User: What is the target, and where does the nanobody sit?

Model: It is a saccharopine dehydrogenase NADP-binding domain-containing protein from Vagococcus fluvialis, possibly just one domain of it. The site spans a helix, neighbouring strands and their loops.

User: Here is the target: MKNKLLIIGGHGAVGSIILKDLIRKGIPESKIVIAGRNKEKMAAFIKKEKLAIDYLTLDIHQPVDKEVLKDIRMILMCIDQVGTEFVSELINLKIDYVDIYS

And the starting nanobody: QVQLVETGGGLVQAGGSLRLSCAASGNTDDIVLLGWFRQAPGKQRELVAAITFLGSKFYADSVKGRFTISRDNTKGSVYLQMNSLKPEDTAVYYCAAVTLEGGDLFDAYWGRGTQVTVSS

Co-folded model of the target and the binder:
Amino acid sequence: MKNKLLIIGGHGAVGSIILKDLIRKGIPESKIVIAGRNKEKMAAFIKKEKLAIDYLTLDIHQPVDKEVLKDIRMILMCIDQVGTEFVSELINLKIDYVDIYS
Amino acid sequence: QVQLVETGGGLVQAGGSLRLSCAASGNTDDIVLLGWFRQAPGKQRELVAAITFLGSKFYADSVKGRFTISRDNTKGSVYLQMNSLKPEDTAVYYCAAVTLEGGDLFDAYWGRGTQVTVSS
Repeated sequence: MKNKLLIIGGHGAVGSIILKDLIRKGIPESKIVIAGRNKEKMAAFIKKEKLAIDYLTLDIHQPVDKEVLKDIRMILMCIDQVGTEFVSELINLKIDYVDIYS
Repeated sequence: QVQLVETGGGLVQAGGSLRLSCAASGNTDDIVLLGWFRQAPGKQRELVAAITFLGSKFYADSVKGRFTISRDNTKGSVYLQMNSLKPEDTAVYYCAAVTLEGGDLFDAYWGRGTQVTVSS
């Protein structure tokens, strides 16, 4: 079931603030996933913040693996995606996309 | 379901100011994130500013120090104060909301947009 929000860069400066504000608003942690290239940094962030969220190792400069995104309803992009094919690949997966990075 | 309507666009000389408003209606309690985006001819839509339910604000680098996002805490409506406008700010400006409907489904809603034109 596609019902989760994926925050790409959710452990970074912008993404972490959005993530924590959503949790404080009462969004269930089970509905939020973060993604990035460095699994150790994401795992450390989750532990430090005492969160019960999942993370995905994902490089937006690589082709999108549909299976990795199977439960994702919407993506908040909090890292630079300029010069990638990432957004055009999402159109084919019918995932809603909102880009917060400038 | 949320409906968003932008107002306040128009023609202004470089250096001028405009204030955009976004009226939200429907299930506005479902809104978790609000933002302003813009799209110039031949370009992709880009973030201008966003604000969370708790008031955390984010800005594109190109507008920092010139634009201010704010919202009505009770209605989920959002505003964009645009100062020191440049011809490069010429675009259609869209209000957008991310919602979590019924605590279950994330969705995004977009207004129809309001034109901002900055003449040199």

Model: Numbering runs sequentially along each chain, without an antibody scheme. All structures and binding effects here come from computation rather than measurement. Mutations are in the nanobody, and each design is compared with its parent, the best so far.

User: T52 in CDR2 hydrogen-bonds to target D21, and L100 in CDR3 touches target I27. Is T52S with L100I predicted to bind worse than the parent?

Model: Yes, worse. Both new residues keep those contacts, but binder F106 loses target K31. The altered shapes may loosen the fit, though neither mutation is isolated.

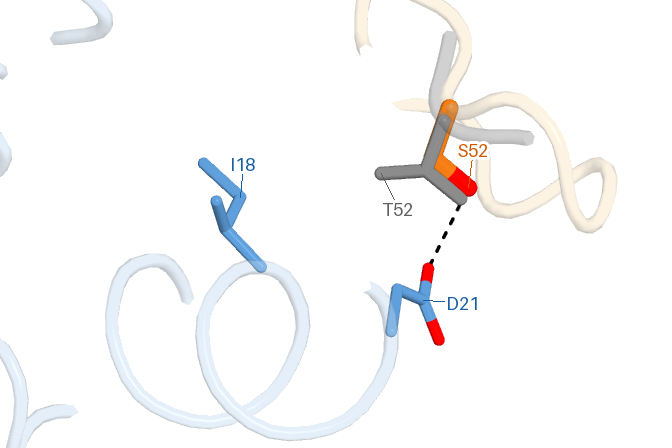
T52S beside target I18 and D21, with the old side chain gray, the new orange and target residues blue. These views use one predicted model apiece and draw its polar contacts as dashes; a bond that most other predictions lack is treated as absent in the text.

User: F53 touches target K25, S56 hydrogen-bonds to target D21, and binder V98 meets target M74. Is F53W, S56K and V98L together predicted better, worse or the same?

Model: Far worse. No reliable binding arrangement emerges. All three side chains grow, so crowding is plausible.

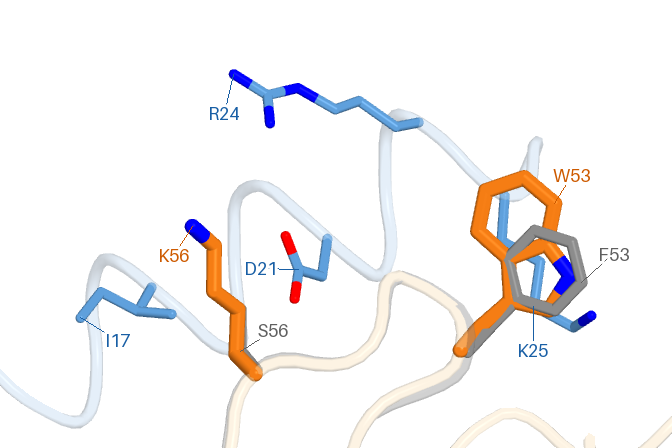
F53W and S56K with target I17, D21, R24 and K25.

User: V32 in CDR1 lies against target L22, K25 and I27. Does V32I impair predicted binding?

Model: Not at all; it's enhanced, and this becomes the parent. Isoleucine contacts target L22 and K25, and its extra carbon may fill that hydrophobic space more snugly.

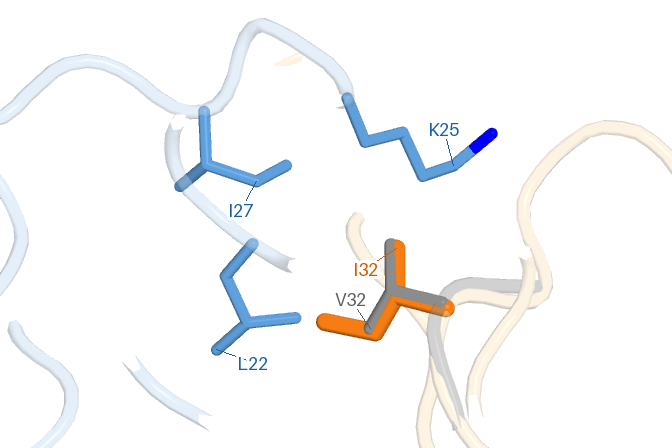
V32I with target L22, K25 and I27.

User: F58 in CDR2 covers target V14, I17 and I18, while L100 touches target I27. Is F58Y with L100W modelled as worse?

Model: Yes, far worse. Tryptophan reaches target G26, I27 and P28, but tyrosine retains only V14, and binder D104 loses its backbone hydrogen bond to target K31. Either mutation could be shifting the fit.

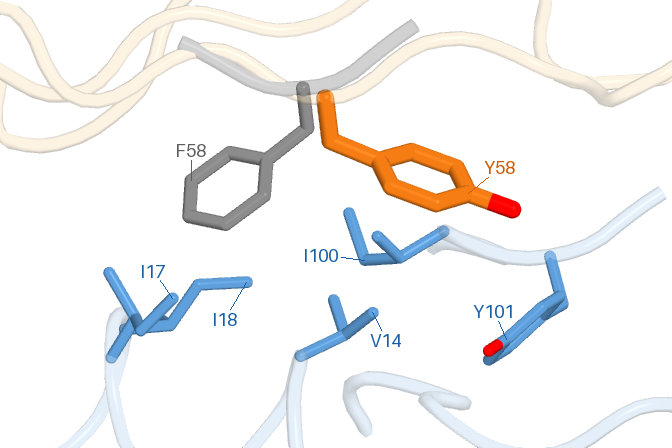
F58Y with target V14, I17, I18, I100 and Y101.

User: L33 in CDR1 grazes target L76 and I100; A108 in CDR3 grazes target M74 and D96. Where do predictions place L33G with A108I?

Model: Far below the parent. Isoleucine settles against target M74 and D96, while glycine makes no lasting contact. Removing leucine may leave a cavity or loosen CDR1.

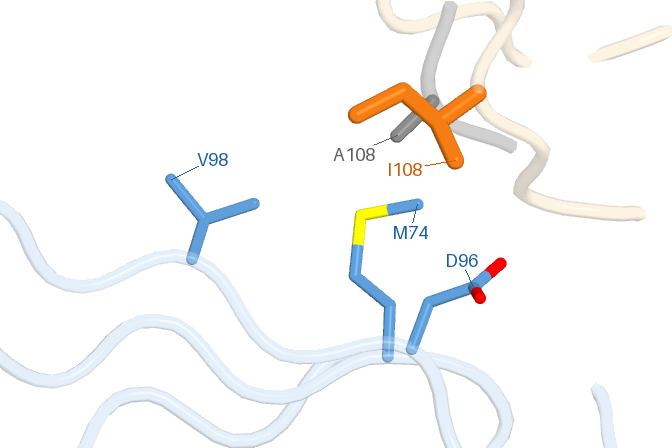
A108I with target M74, D96 and V98.

User: Is predicted binding impaired by L33A alone, shortening that lightly touching leucine?

Model: Yes, severely, with no dependable placement on the target. Leucine's slight contacts don't explain this; its bulk may support the binding loops.

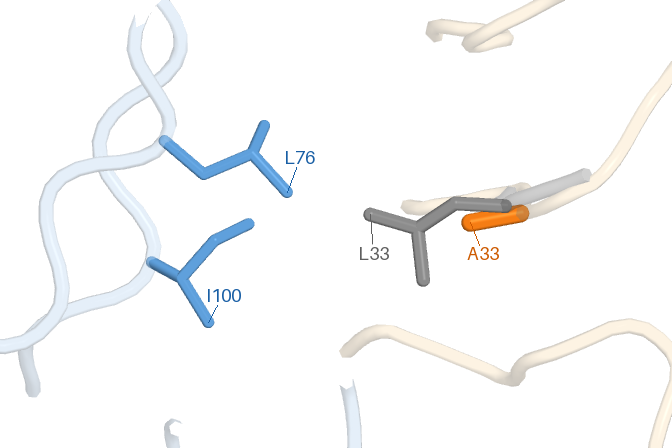
L33A laid onto the parent's pose, with target L76 and I100.

User: Is F58Y alone, over target V14, I17 and I18, expected to be worse?

Model: Yes, far worse. Those contacts all remain, so they don't explain it. The added hydroxyl may be costly to bury against this hydrophobic patch.

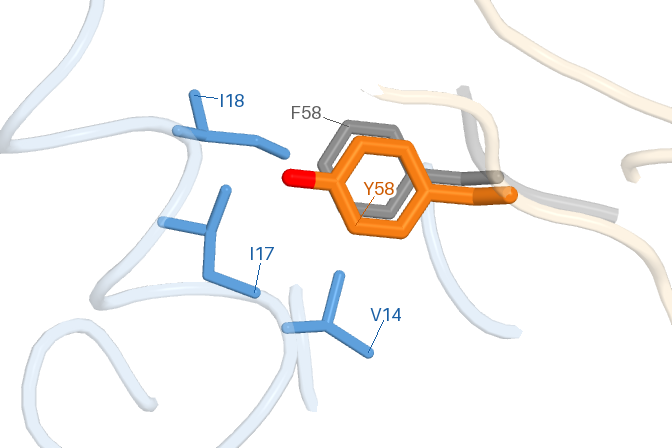
F58Y with target V14, I17 and I18.

User: Binder V98 touches target M74, and A108 skims target M74 and D96. Is V98I with A108L predicted better, worse or the same?

Model: Better, and both mutations carry forward. I98 contacts target M74 and V98, while L108 contacts target D96 and V98. Together they probably cover the strands more fully.

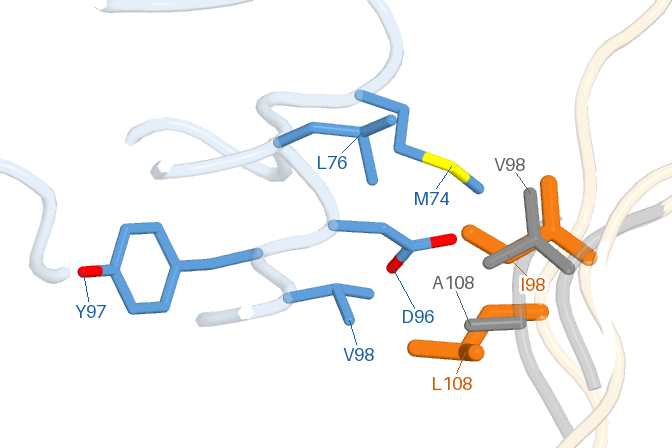
V98I and A108L with target M74, L76, D96, Y97 and V98.

User: Binder I32 sits by target L22, K25 and I27, and L33 brushes target I100. Does I32P with L33N impair modelled binding?

Model: Yes, drastically; the complex cannot be placed with confidence. Proline may distort CDR1, and asparagine lacks leucine's hydrophobic bulk.

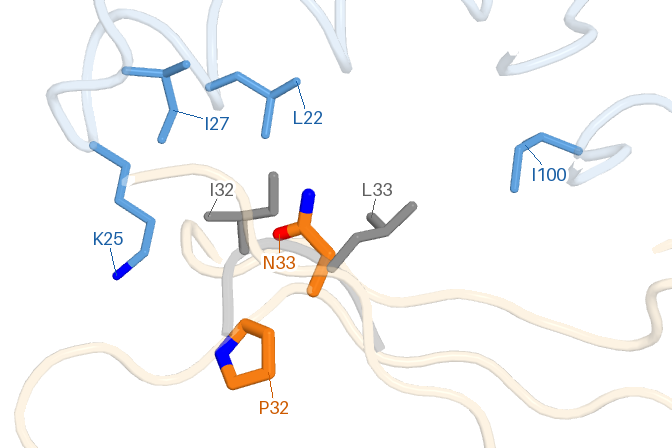
I32P and L33N laid onto the parent's pose, with target L22, K25, I27 and I100.

User: D104 in CDR3 makes a salt bridge and a backbone hydrogen bond with target K31. Is D104E predicted to be worse?

Model: No, they're comparable, so the parent stays. Glutamate keeps both interactions, probably because the flexible lysine accommodates a longer partner.

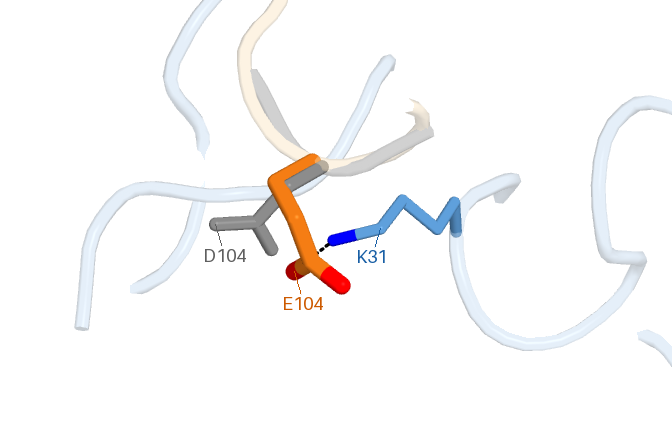
D104E with target K31.

User: F53 rests against target K25. How does F53Y compare in predicted binding?

Model: About the same. The ring still meets the lysine, and the hydroxyl appears to add little.

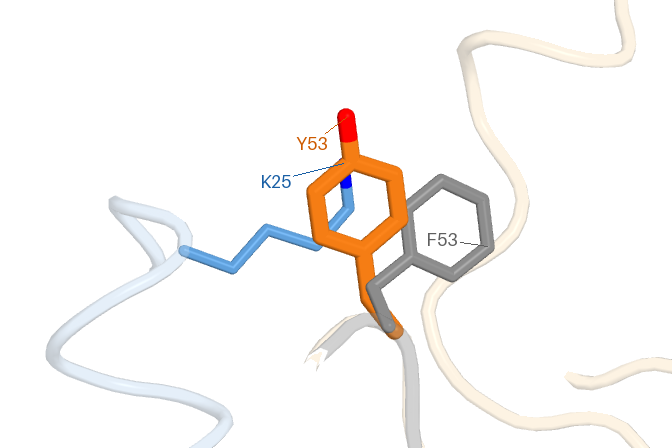
F53Y with target K25.

User: F53 touches target K25, L108 touches target D96 and V98, and F106 nestles among target K4, L5, I27, K31 and M74. Do F53H, F106I and L108I together impair predicted binding?

Model: Yes, heavily. Histidine keeps K25, but I106 loses target I27 and K31, and I108 trades target V98 for M74. Binder I98 and L105 lose contacts too. Isoleucine may underfill the pocket around 106, though no mutation is isolated.

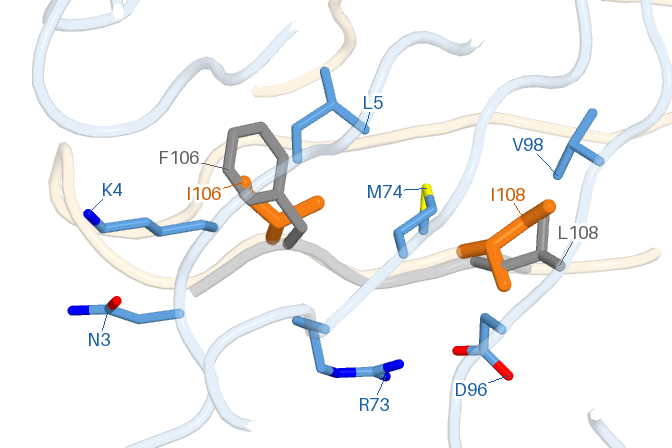
F106I and L108I with target N3, K4, L5, R73, M74, D96 and V98.

User: F53, L100 and L105 touch target K25, I27 and R73, respectively. Is F53Y, L100F and L105E together computed to be worse?

Model: No, it's better, and becomes the parent. Y53 keeps K25, F100 spans target I27, P28 and K31, and E105 has no persistent partner. Binder L33 also gains target I18. F53Y alone is neutral, so the broader ring at 100 is a plausible contributor, though inseparable from L105E.

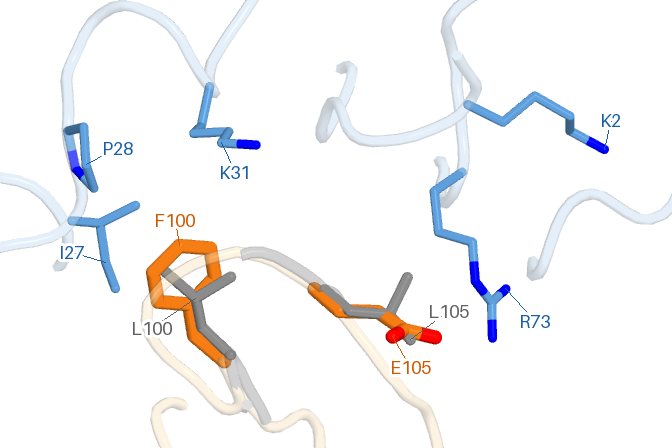
L100F and L105E with target K2, I27, P28, K31 and R73.

User: D104 still pairs with target K31. On this parent, is D104E predicted better, worse or the same?

Model: The same. The salt bridge and backbone hydrogen bond persist, again suggesting that either length fits.

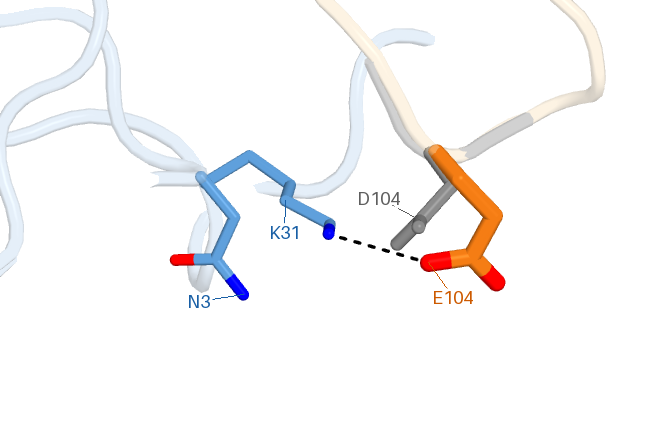
D104E with target N3 and K31.

User: G103 grazes target K31, and D107 forms a salt bridge with target R73 near negatively charged target D96. Does G103S with D107T impair predicted binding?

Model: No, it's preserved. Serine still grazes K31, and threonine only brushes target M74. Losing the salt bridge may be offset by relieving repulsion from D96. Binder D104 also loses its backbone hydrogen bond, while binder D61 gains one to target S102.

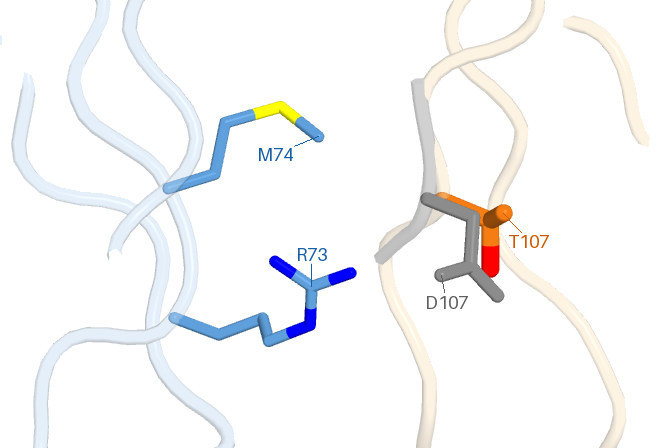
D107T with target R73 and M74.

User: D104 pairs with target K31, and F106 fills its pocket while its backbone hydrogen-bonds to target R73. Is D104Y with F106Y expected to be worse?

Model: No, they're comparable. Y104 gives up the salt bridge. Y106 contacts target N3, K4, L5 and K31, keeps the R73 bond and hydrogen-bonds to K31's backbone, which may compensate.

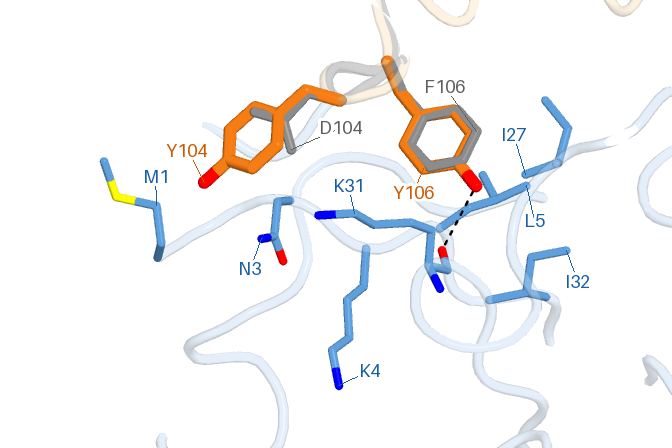
F106Y and D104Y with target M1, N3, K4, L5, I27, K31 and I32.

User: S56 hydrogen-bonds to target D21, and D107 pairs with target R73. What is the prediction for S56Y with D107E?

Model: About the same as the parent. Glutamate keeps the salt bridge and the nearby like charge. Tyrosine leans on target I17 instead of D21, while the backbones of binder Y53 and L54 now hydrogen-bond to D21, perhaps replacing serine's contribution.

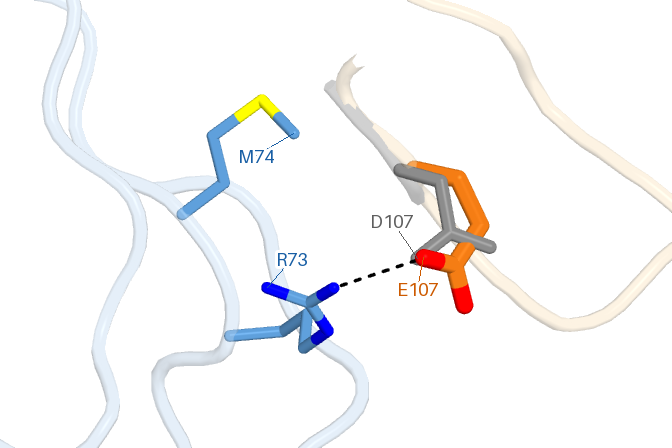
D107E with target R73 and M74.

User: Y53 touches target K25, and L54 touches target D21 and R24. Is modelled binding impaired by Y53F with L54M?

Model: No, it's preserved. Both keep their partners, and phenylalanine also reaches D21. These similar side chains probably cover the helix equally well.

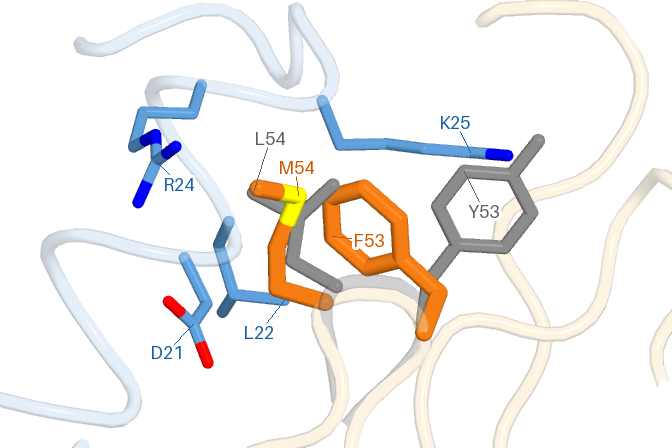
L54M and Y53F with target D21, L22, R24 and K25.

User: F58 still covers target V14, I17 and I18. Is F58G predicted to be worse?

Model: Yes, far worse. Glycine loses that patch and merely skims target I100, and binder L33 loses target I18. Removing the ring likely leaves a hydrophobic gap.

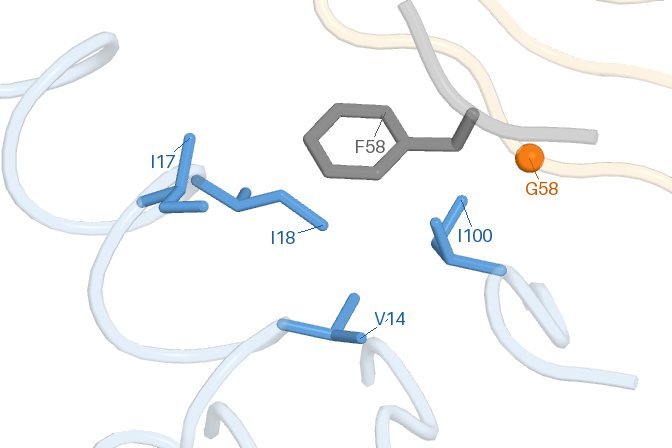
F58G with target V14, I17, I18 and I100.

User: Which design is best overall?

Model: The one carrying V32I, F53Y, V98I, L100F, L105E and A108L. It is predicted to bind far better than the start, with a confidently modelled interface.

Its sequence is: QVQLVETGGGLVQAGGSLRLSCAASGNTDDIILLGWFRQAPGKQRELVAAITYLGSKFYADSVKGRFTISRDNTKGSVYLQMNSLKPEDTAVYYCAAITFEGGDEFDLYWGRGTQVTVSS

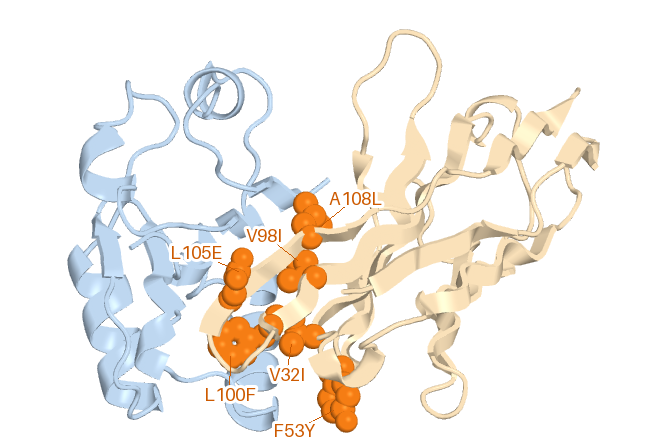
The final complex, with the target pale blue, the binder pale orange and side chains that differ from the start as orange spheres.

User: What does this target want from a binder?

Model: The predictions favor close hydrophobic coverage. On the helix, that means phenylalanine at binder 58 over target V14, I17 and I18, isoleucine at 32 against target L22 and K25, and leucine at 33. Phenylalanine or tyrosine suits 53, and T52 supplies a hydrogen bond to target D21.

In CDR3, they favor I98 with L108 over the strands around target V98, and an aromatic ring at 106 beside target K4 and L5. F100 near target I27 and P28 also features, though its benefit is never isolated. The salt bridges from 104 and 107 appear negotiable, since each can be lost alongside another mutation without a clear predicted cost.

The predictions argue against shrinking L33, and against either removing the ring at 58 or adding a hydroxyl to it. Proline at 32, tryptophan at 53 or 100, and isoleucine at 106 or 108 warrant caution, but appear only in combinations.